# Reshaping a nanobody against a pneumococcal HIT family protein

The target, a HIT family protein from Streptococcus pneumoniae: MNDTNKNQYFVYEFDTSFVEMSYSQFFEGYCILFSKEPYPSLSDMPMEFRKEFLMEMSILGDAMLEVLNAYRINYDILGNSTPVLHAHLFPRYMWKRKREEKL

The starting nanobody: QVQLVESGGGLVQAGGSLRLSCAASGSISPINIMGWYRQAPGKQRELVAAIYSGGRTNYADSVKGRFTISRDNAKNTVYLQMNSLKPGDTAVYYCNLVEIRPNEDANYWGQGTQVTVSS

A model of the two together, with the target as the first chain:
Amino acid sequence: MNDTNKNQYFVYEFDTSFVEMSYSQFFEGYCILFSKEPYPSLSDMPMEFRKEFLMEMSILGDAMLEVLNAYRINYDILGNSTPVLHAHLFPRYMWKRKREEKL
Amino acid sequence: QVQLVESGGGLVQAGGSLRLSCAASGSISPINIMGWYRQAPGKQRELVAAIYSGGRTNYADSVKGRFTISRDNAKNTVYLQMNSLKPGDTAVYYCNLVEIRPNEDANYWGQGTQVTVSS
Repeated sequence: MNDTNKNQYFVYEFDTSFVEMSYSQFFEGYCILFSKEPYPSLSDMPMEFRKEFLMEMSILGDAMLEVLNAYRINYDILGNSTPVLHAHLFPRYMWKRKREEKL
Repeated sequence: QVQLVESGGGLVQAGGSLRLSCAASGSISPINIMGWYRQAPGKQRELVAAIYSGGRTNYADSVKGRFTISRDNAKNTVYLQMNSLKPGDTAVYYCNLVEIRPNEDANYWGQGTQVTVSS
């Protein structure tokens, strides 16, 4: 991290994945979990690597629930245009749920 | 819409050095990946180096120890310092930006800059 213009990043490393979170994102607490190896999809991952990656993703989700006081984590794995598999983890908050339900 | 502007290519003798730069115009997502790919005549485009917005880097085995990727997030600019250049490094080098976005990632490419390493 080499920038003072309010881009704050949390970076954490698991065995098969690493996390980036920017506090300037669309959703408070939104995390991206990147695969350390450049597999383009879950199905391209060797099974042992895939098991560890998915477990790390769920552990991240559990930590997010506890630390952020969220009621649920939404997990999205997308990647039609990106050659490196990553998961989006979106915390959902009760104080935001009423506003978003009206939309 | 993002535009990538590359610079710094050229002709250099083996053992020499070059520094490539690529600036992204406009507003980009705070979580993104910038990097460099290269393509020699008759070969497929290959990853040279990538740097994530959080600072993690990846390098192709063929360039480890010789090339260093870095970025300036305030300027949305990525750099590739290429040292100990070899004739096998001769290629067109392309800047790449991947924006990580909630609905769909966006992928952008520069037009390429020629690097030629003479023996």

The site was a set of target strands carrying Phe18, Glu20, Ile32, Phe34 and His86, plus the surrounding loops. All three of the nanobody's binding loops, CDR1 to CDR3, reached it. Residues are numbered sequentially along each chain, without an antibody scheme.

Nothing was measured in a lab: all structures and effects on binding are model predictions. Each round edited the working design, the best one so far.

## The rim and the CDR1 loop

Round 1 changed asparagine 58 to tryptophan and valine 98 to isoleucine, and was predicted to strengthen binding. In CDR2, Asn58 had lacked a steady partner, whereas Trp58 lay against the target's Glu37 and Pro38 and hydrogen-bonded to Glu37. In CDR3, Val98 had only grazed target Thr82, while Ile98 reached Thr82, Pro83 and Val84. Both larger side chains plausibly filled unused space, and both were kept.

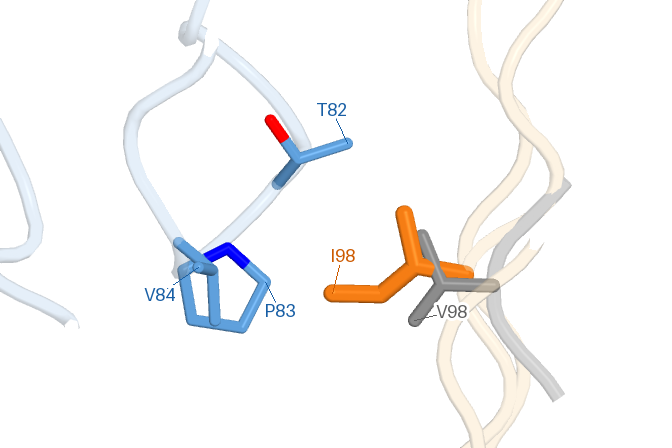
Valine 98 to isoleucine beside Thr82, Pro83 and Val84, with the old side chain gray, the new one orange and target residues blue. Dashes in these pictures mark polar contacts in a single prediction; the text goes by what most predictions agree on, which may be fewer bonds.

Round 2, tryptophan 58 to tyrosine with isoleucine 98 to methionine, ranked worse. Tyr58 held on to the target's Pro38 but lost Glu37. Met98 extended its contacts to target His86, yet the pair still fell short and was dropped.

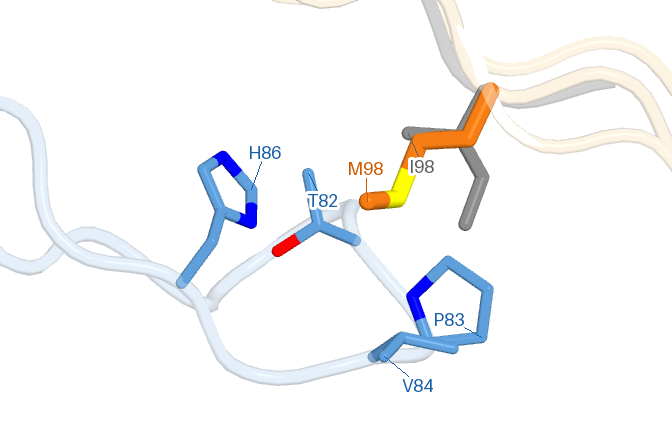
Isoleucine 98 to methionine, with target Thr82, Pro83, Val84 and His86.

In round 3, proline 30 to glutamate and isoleucine 31 to valine, both in CDR1, gave a predicted gain. Pro30 had only brushed the target's Asn7. Glu30 hydrogen-bonded to target Ser22 and Ser24 and the backbone of Tyr23 and Ser24, a loop rich in donors for a carboxylate. The smaller Val31 gave up target Glu20 and Met21 but kept Ser22, Ile32 and Phe34. This became the working design.

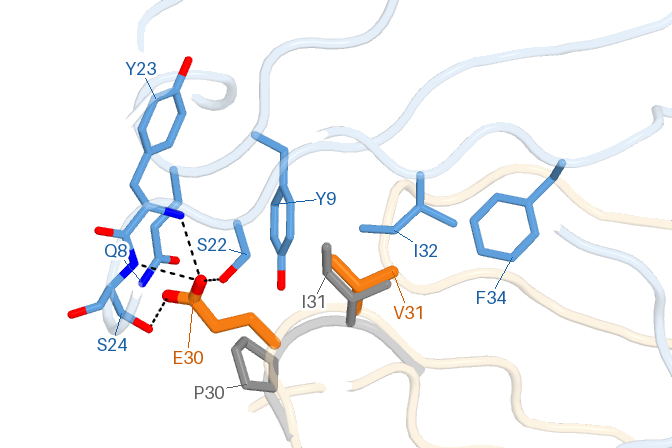
Proline 30 to glutamate and isoleucine 31 to valine, near target Ser22, Tyr23, Ser24, Ile32 and Phe34.

## The aromatic patch and its surroundings

Round 4 combined isoleucine 33 to proline with tyrosine 52 to arginine and ranked far worse. The model could no longer place the nanobody reliably. Ile33 had covered the target's Phe34 and Val84, and Tyr52 its Phe18 and Phe34. Proline may have distorted the binder's backbone, or arginine may have put a charge on this greasy patch.

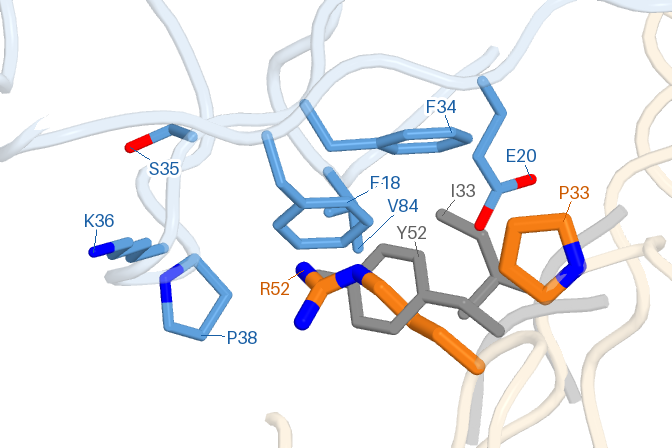
Isoleucine 33 to proline and tyrosine 52 to arginine, by target Phe18, Phe34 and Val84.

Tyrosine 52 to leucine with aspartate 105 to threonine, in round 5, was computed to be unfavorable. Leu52 still met both target phenylalanines, but the nanobody shifted and its Val31 and Ile33 left Phe34. In CDR3, Thr105 lost the aspartate's hydrogen bonds to target His86 and His88. Neither edit stayed.

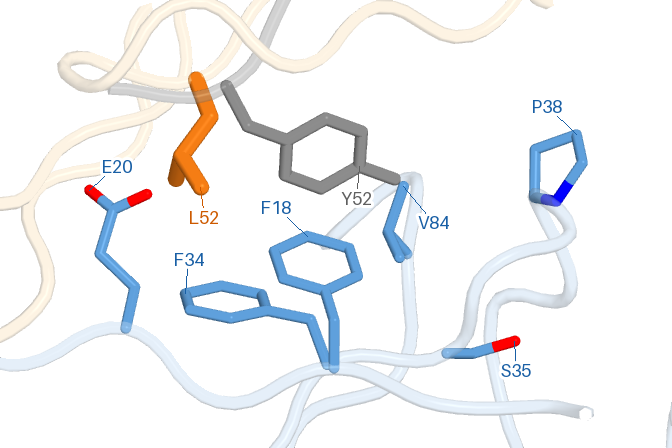
Tyrosine 52 to leucine, with target Phe18, Glu20 and Phe34.

Round 6 tried serine 53 to leucine and tryptophan 58 to lysine, for a large predicted loss. Leu53 touched the target's Tyr9 but could not replace the serine's hydrogen bond to Glu20. Lys58 bonded to the backbone of target Lys36, abandoning the Glu37 and Pro38 surface that the broad ring had covered.

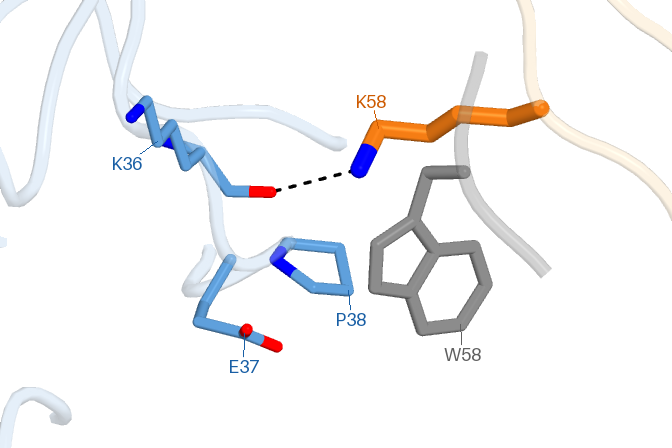
Tryptophan 58 to lysine, next to target Lys36, Glu37 and Pro38.

Round 7 changed glycine 54 to valine, arginine 56 to phenylalanine and tryptophan 58 to tyrosine, and ranked far worse. Val54 lost the glycine's backbone hydrogen bond to target Glu20, Phe56 gave up a salt bridge to Glu13, and Tyr58 again missed Glu37. The binder's Glu30 also lost hydrogen bonds, so the damage was hard to assign.

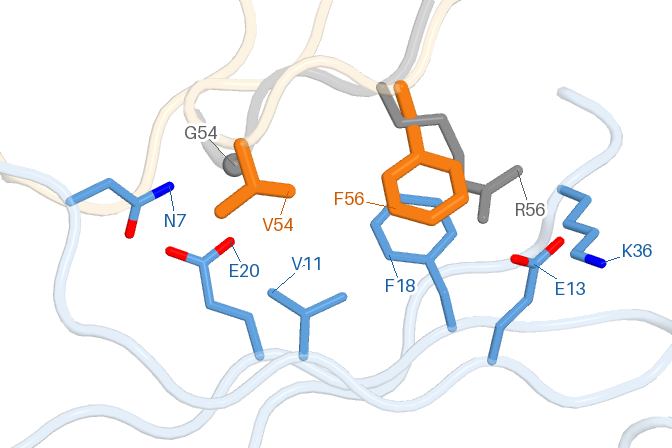
Glycine 54 to valine and arginine 56 to phenylalanine, among target Glu13, Phe18, Glu20 and Lys36.

Round 8, aspartate 105 to threonine plus asparagine 107 to lysine, was predicted to weaken binding. Lys107 preserved a hydrogen bond to the target's Ser81 backbone but no longer nestled against Ser81 and Thr82. Thr105 again failed to bond to the target histidines, suggesting that they preferred a carboxylate.

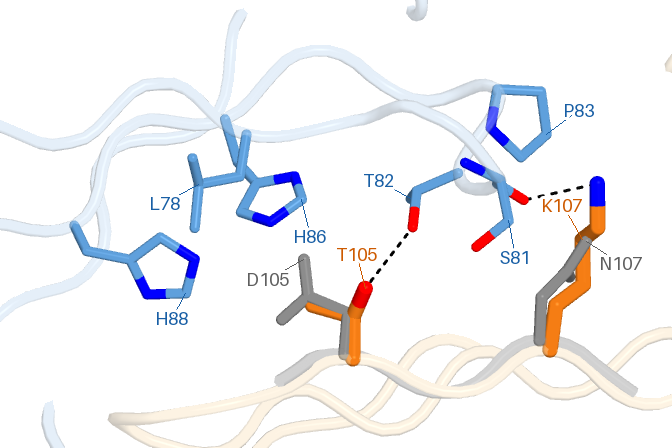
Aspartate 105 to threonine and asparagine 107 to lysine, near target Ser81, Thr82, His86 and His88.

Round 9 changed valine 31 to isoleucine, tyrosine 52 to phenylalanine and arginine 56 to tyrosine, and was computed to be favorable. Ile31 added the target's Tyr9 to its contacts, and Phe52 added Val84. Tyr56 rested on target Phe18 and Lys36, losing the Glu13 salt bridge but removing a positive charge from beside that lysine. The backbone of binder Ser53 and Gly54 also gained hydrogen bonds to target Asn7. All three edits were carried forward, with no way to divide the credit.

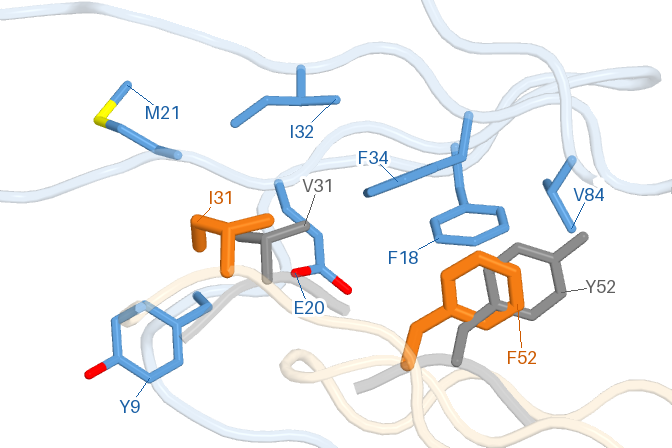
Valine 31 to isoleucine and tyrosine 52 to phenylalanine, against target Tyr9, Phe18, Ile32, Phe34 and Val84.

## The CDR2 turn and the CDR3 surface

In round 10, glycine 55 to lysine with isoleucine 98 to aspartate ranked worse. Lys55, like the glycine, hardly met the target, and neighboring Gly54 lost its bond to target Asn7. Asp98 kept target Thr82 but lost Pro83, whose nonpolar ring probably suited isoleucine better.

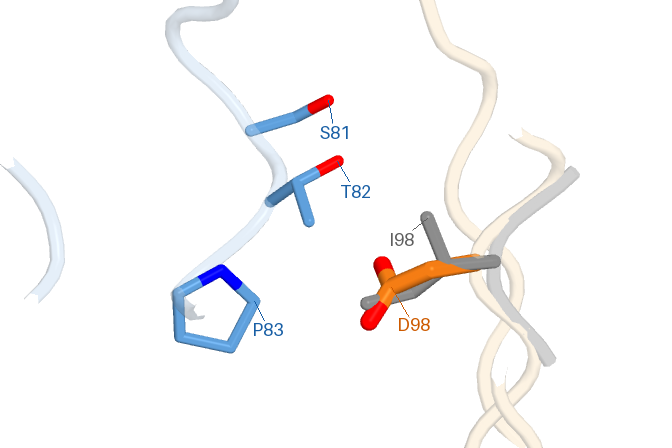
Isoleucine 98 to aspartate, beside target Ser81, Thr82 and Pro83.

A large predicted loss followed glycine 54 to alanine and proline 102 to leucine in round 11. Ala54 pressed against the target's Tyr9, Val11 and Glu20, and the turn's bonds to Asn7 disappeared, hinting that even a methyl group crowded it. In CDR3, Leu102 kept target Phe90 but traded Phe27 and Tyr30 for Phe26.

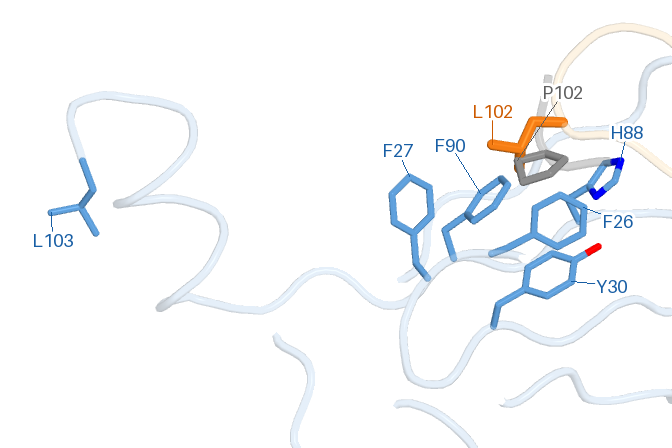
Proline 102 to leucine, among target Phe26, Phe27, Tyr30 and Phe90.

Round 12, glycine 54 to serine and tyrosine 56 to arginine, ranked far worse. Arg56 regained the salt bridge to target Glu13, along with its closeness to Lys36. Ser54 added a hydrogen bond to target Glu20, but binder Ser53 lost its own, and both let go of Asn7. Since earlier working designs had tolerated Arg56, the serine was the likelier culprit.

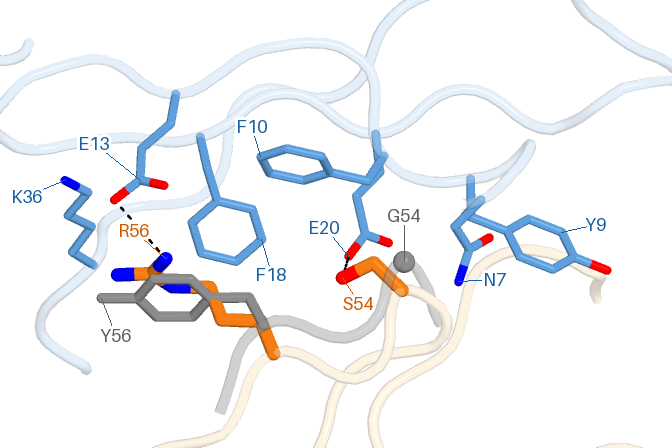
Glycine 54 to serine and tyrosine 56 to arginine, with target Asn7, Glu13, Glu20 and Lys36.

Threonine 57 to valine and proline 102 to glycine left the prediction essentially unchanged in round 13, and were not adopted. Position 57 had little contact either way. Gly102 gave up the proline's fit against target Phe27, Tyr30 and Phe90, and the contacts did not explain why that cost so little.

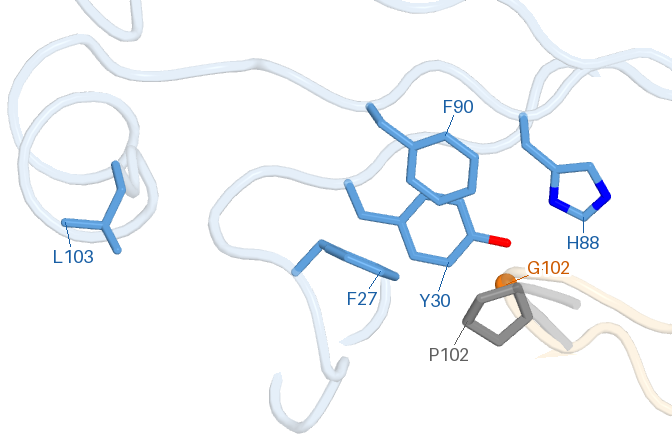
Proline 102 to glycine, facing target Phe27, Tyr30 and Phe90.

## Around the target's Tyr9 and Glu20

Round 14 changed glutamate 30 to aspartate, serine 53 to glycine and asparagine 103 to isoleucine, giving a predicted loss. Asp30 preserved the hydrogen bonds to target Ser22 and Tyr23, and binder position 103 still only skimmed Leu78. The clearest casualty was Ser53's bond to target Glu20, as glycine has no hydroxyl to donate.

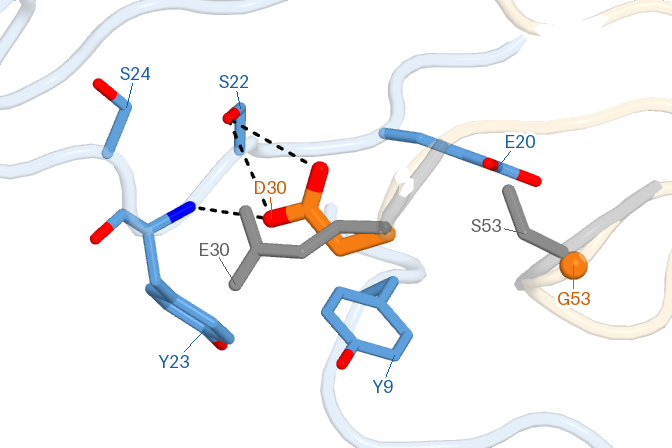
Glutamate 30 to aspartate and serine 53 to glycine, near target Tyr9, Glu20, Ser22 and Tyr23.

Round 15 paired phenylalanine 52 to tyrosine with glycine 55 to arginine and was predicted to weaken binding. Tyr52 lost the target's Val84, and Arg55 found no lasting partner. As with Lys55, the bond from Gly54 to target Asn7 vanished, so the turn may have relied on glycine's flexibility at 55.

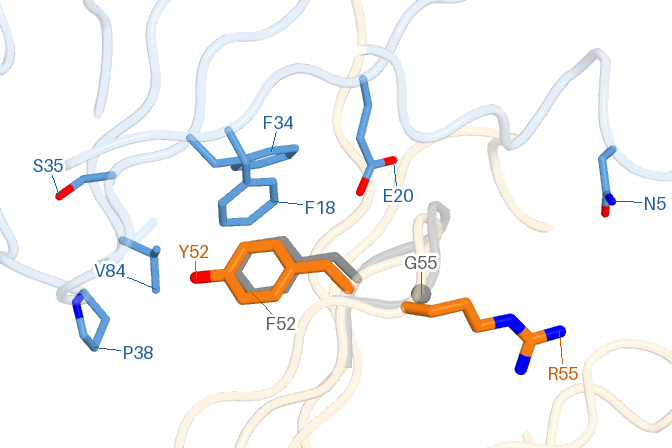
Phenylalanine 52 to tyrosine and glycine 55 to arginine, with target Asn5, Phe18, Phe34 and Val84.

In round 16, isoleucine 31 to asparagine, serine 53 to tyrosine and threonine 57 to phenylalanine together ranked about level with the working design, which stayed. Asn31 exchanged contact with target Tyr9 and Phe34 for hydrogen bonds to Glu20, Ser22 and the Met21 backbone. Tyr53 lost target Glu20 but leaned on Tyr9, and Phe57 reached Asn2. Positions 31 and 53 seemed to have swapped jobs.

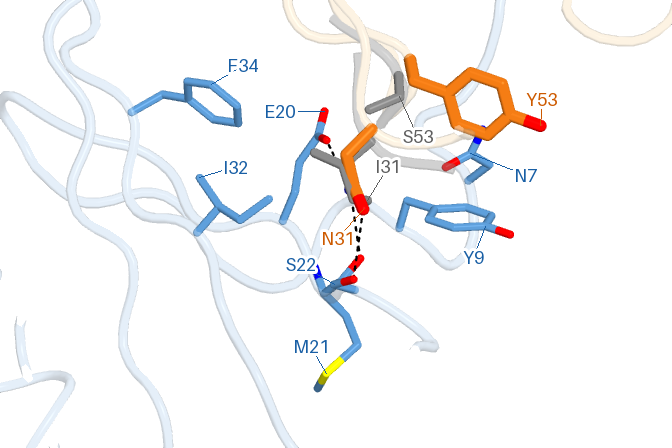
Isoleucine 31 to asparagine and serine 53 to tyrosine, around target Tyr9, Glu20, Met21 and Ser22.

Round 17, glutamate 30 to valine, isoleucine 98 to glutamate and isoleucine 100 to valine, was computed to be unfavorable. Val30 bonded to the target's Tyr9 through its backbone but lost the hydrogen bonds to Ser22 and Tyr23. Glu98 bonded to target Asn80 and Thr82 while leaving Pro83. Val100 kept target Ile32, Phe34 and His86, but the nanobody shifted and CDR2 released Asn7.

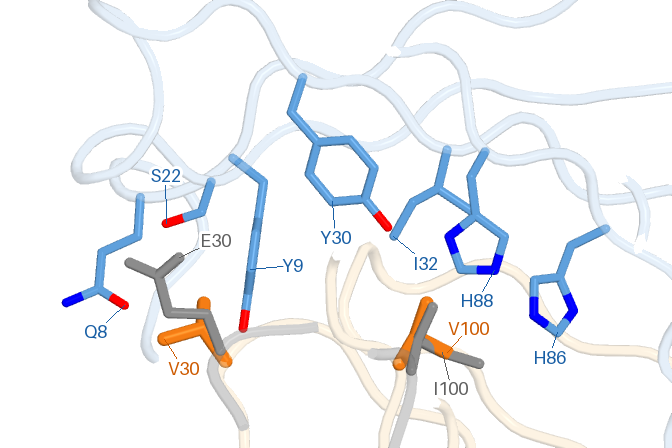
Glutamate 30 to valine and isoleucine 100 to valine, with target Tyr9, Ser22, Ile32 and His86.

Round 18 changed glycine 54 to phenylalanine and tryptophan 58 to asparagine, and ranked far worse, with no dependable placement on the target. Gly54 had bonded to target Asn7 and Glu20, and Trp58 had covered Pro38. The starting design had docked with Asn58, which pointed to the bulky ring at 54 as the main problem.

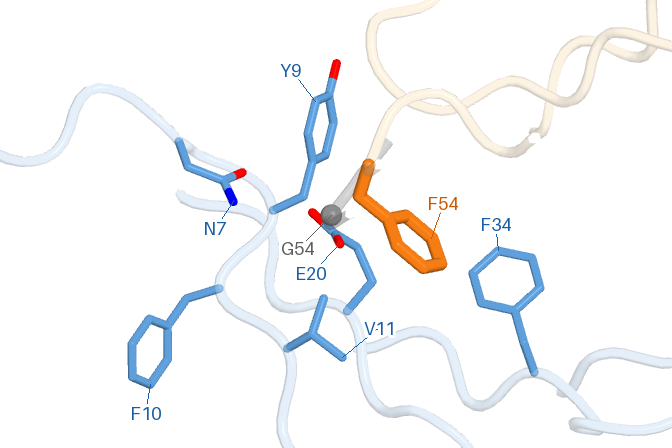
Glycine 54 to phenylalanine, amid target Asn7, Tyr9, Val11 and Glu20.

## What this target wants

The best design was the one from round 9: QVQLVESGGGLVQAGGSLRLSCAASGSISEINIMGWYRQAPGKQRELVAAIFSGGYTWYADSVKGRFTISRDNAKNTVYLQMNSLKPGDTAVYYCNLIEIRPNEDANYWGQGTQVTVSS

It ranked far better than the start, with a confidently predicted interface, and differed by Glu30, Phe52, Tyr56, Trp58 and Ile98.

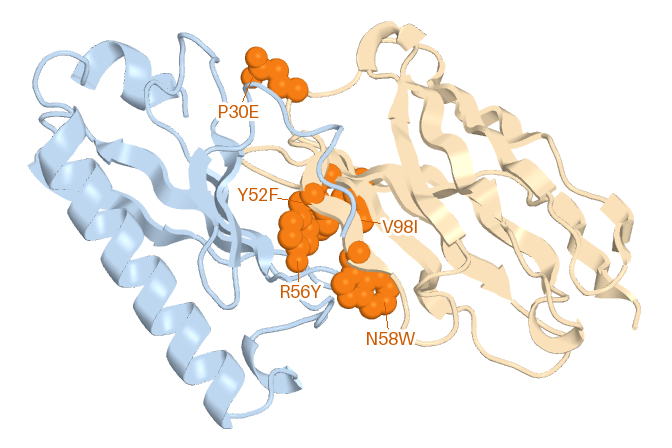
The final complex, with the target pale blue, the nanobody pale orange and side chains that differ from the start as orange spheres.

The predictions favored a nonpolar center, with the binder's Ile31, Ile33, Phe52 and Ile100 covering the target's Phe34 and its neighbors. Around it, they favored an uncharged aromatic at 56 by target Lys36, tryptophan at 58 on Glu37 and Pro38, and isoleucine at 98 against Pro83. The preferred polar anchors were the binder's Glu30 at target Ser22 and Tyr23, and its Asp105 at His86. Target Glu20 appeared to want a side-chain hydrogen bond donor, supplied by Ser53 or, in one combination, Asn31. Binder positions 57 and 102 tolerated some change.

Above all, the predictions favored keeping glycine at 54, since every design with a side chain there ranked far worse. They also argued against long basic residues at 55, acids at 98, and proline at 33 combined with arginine at 52. Because edits always came in groups, each of these preferences remains an inference.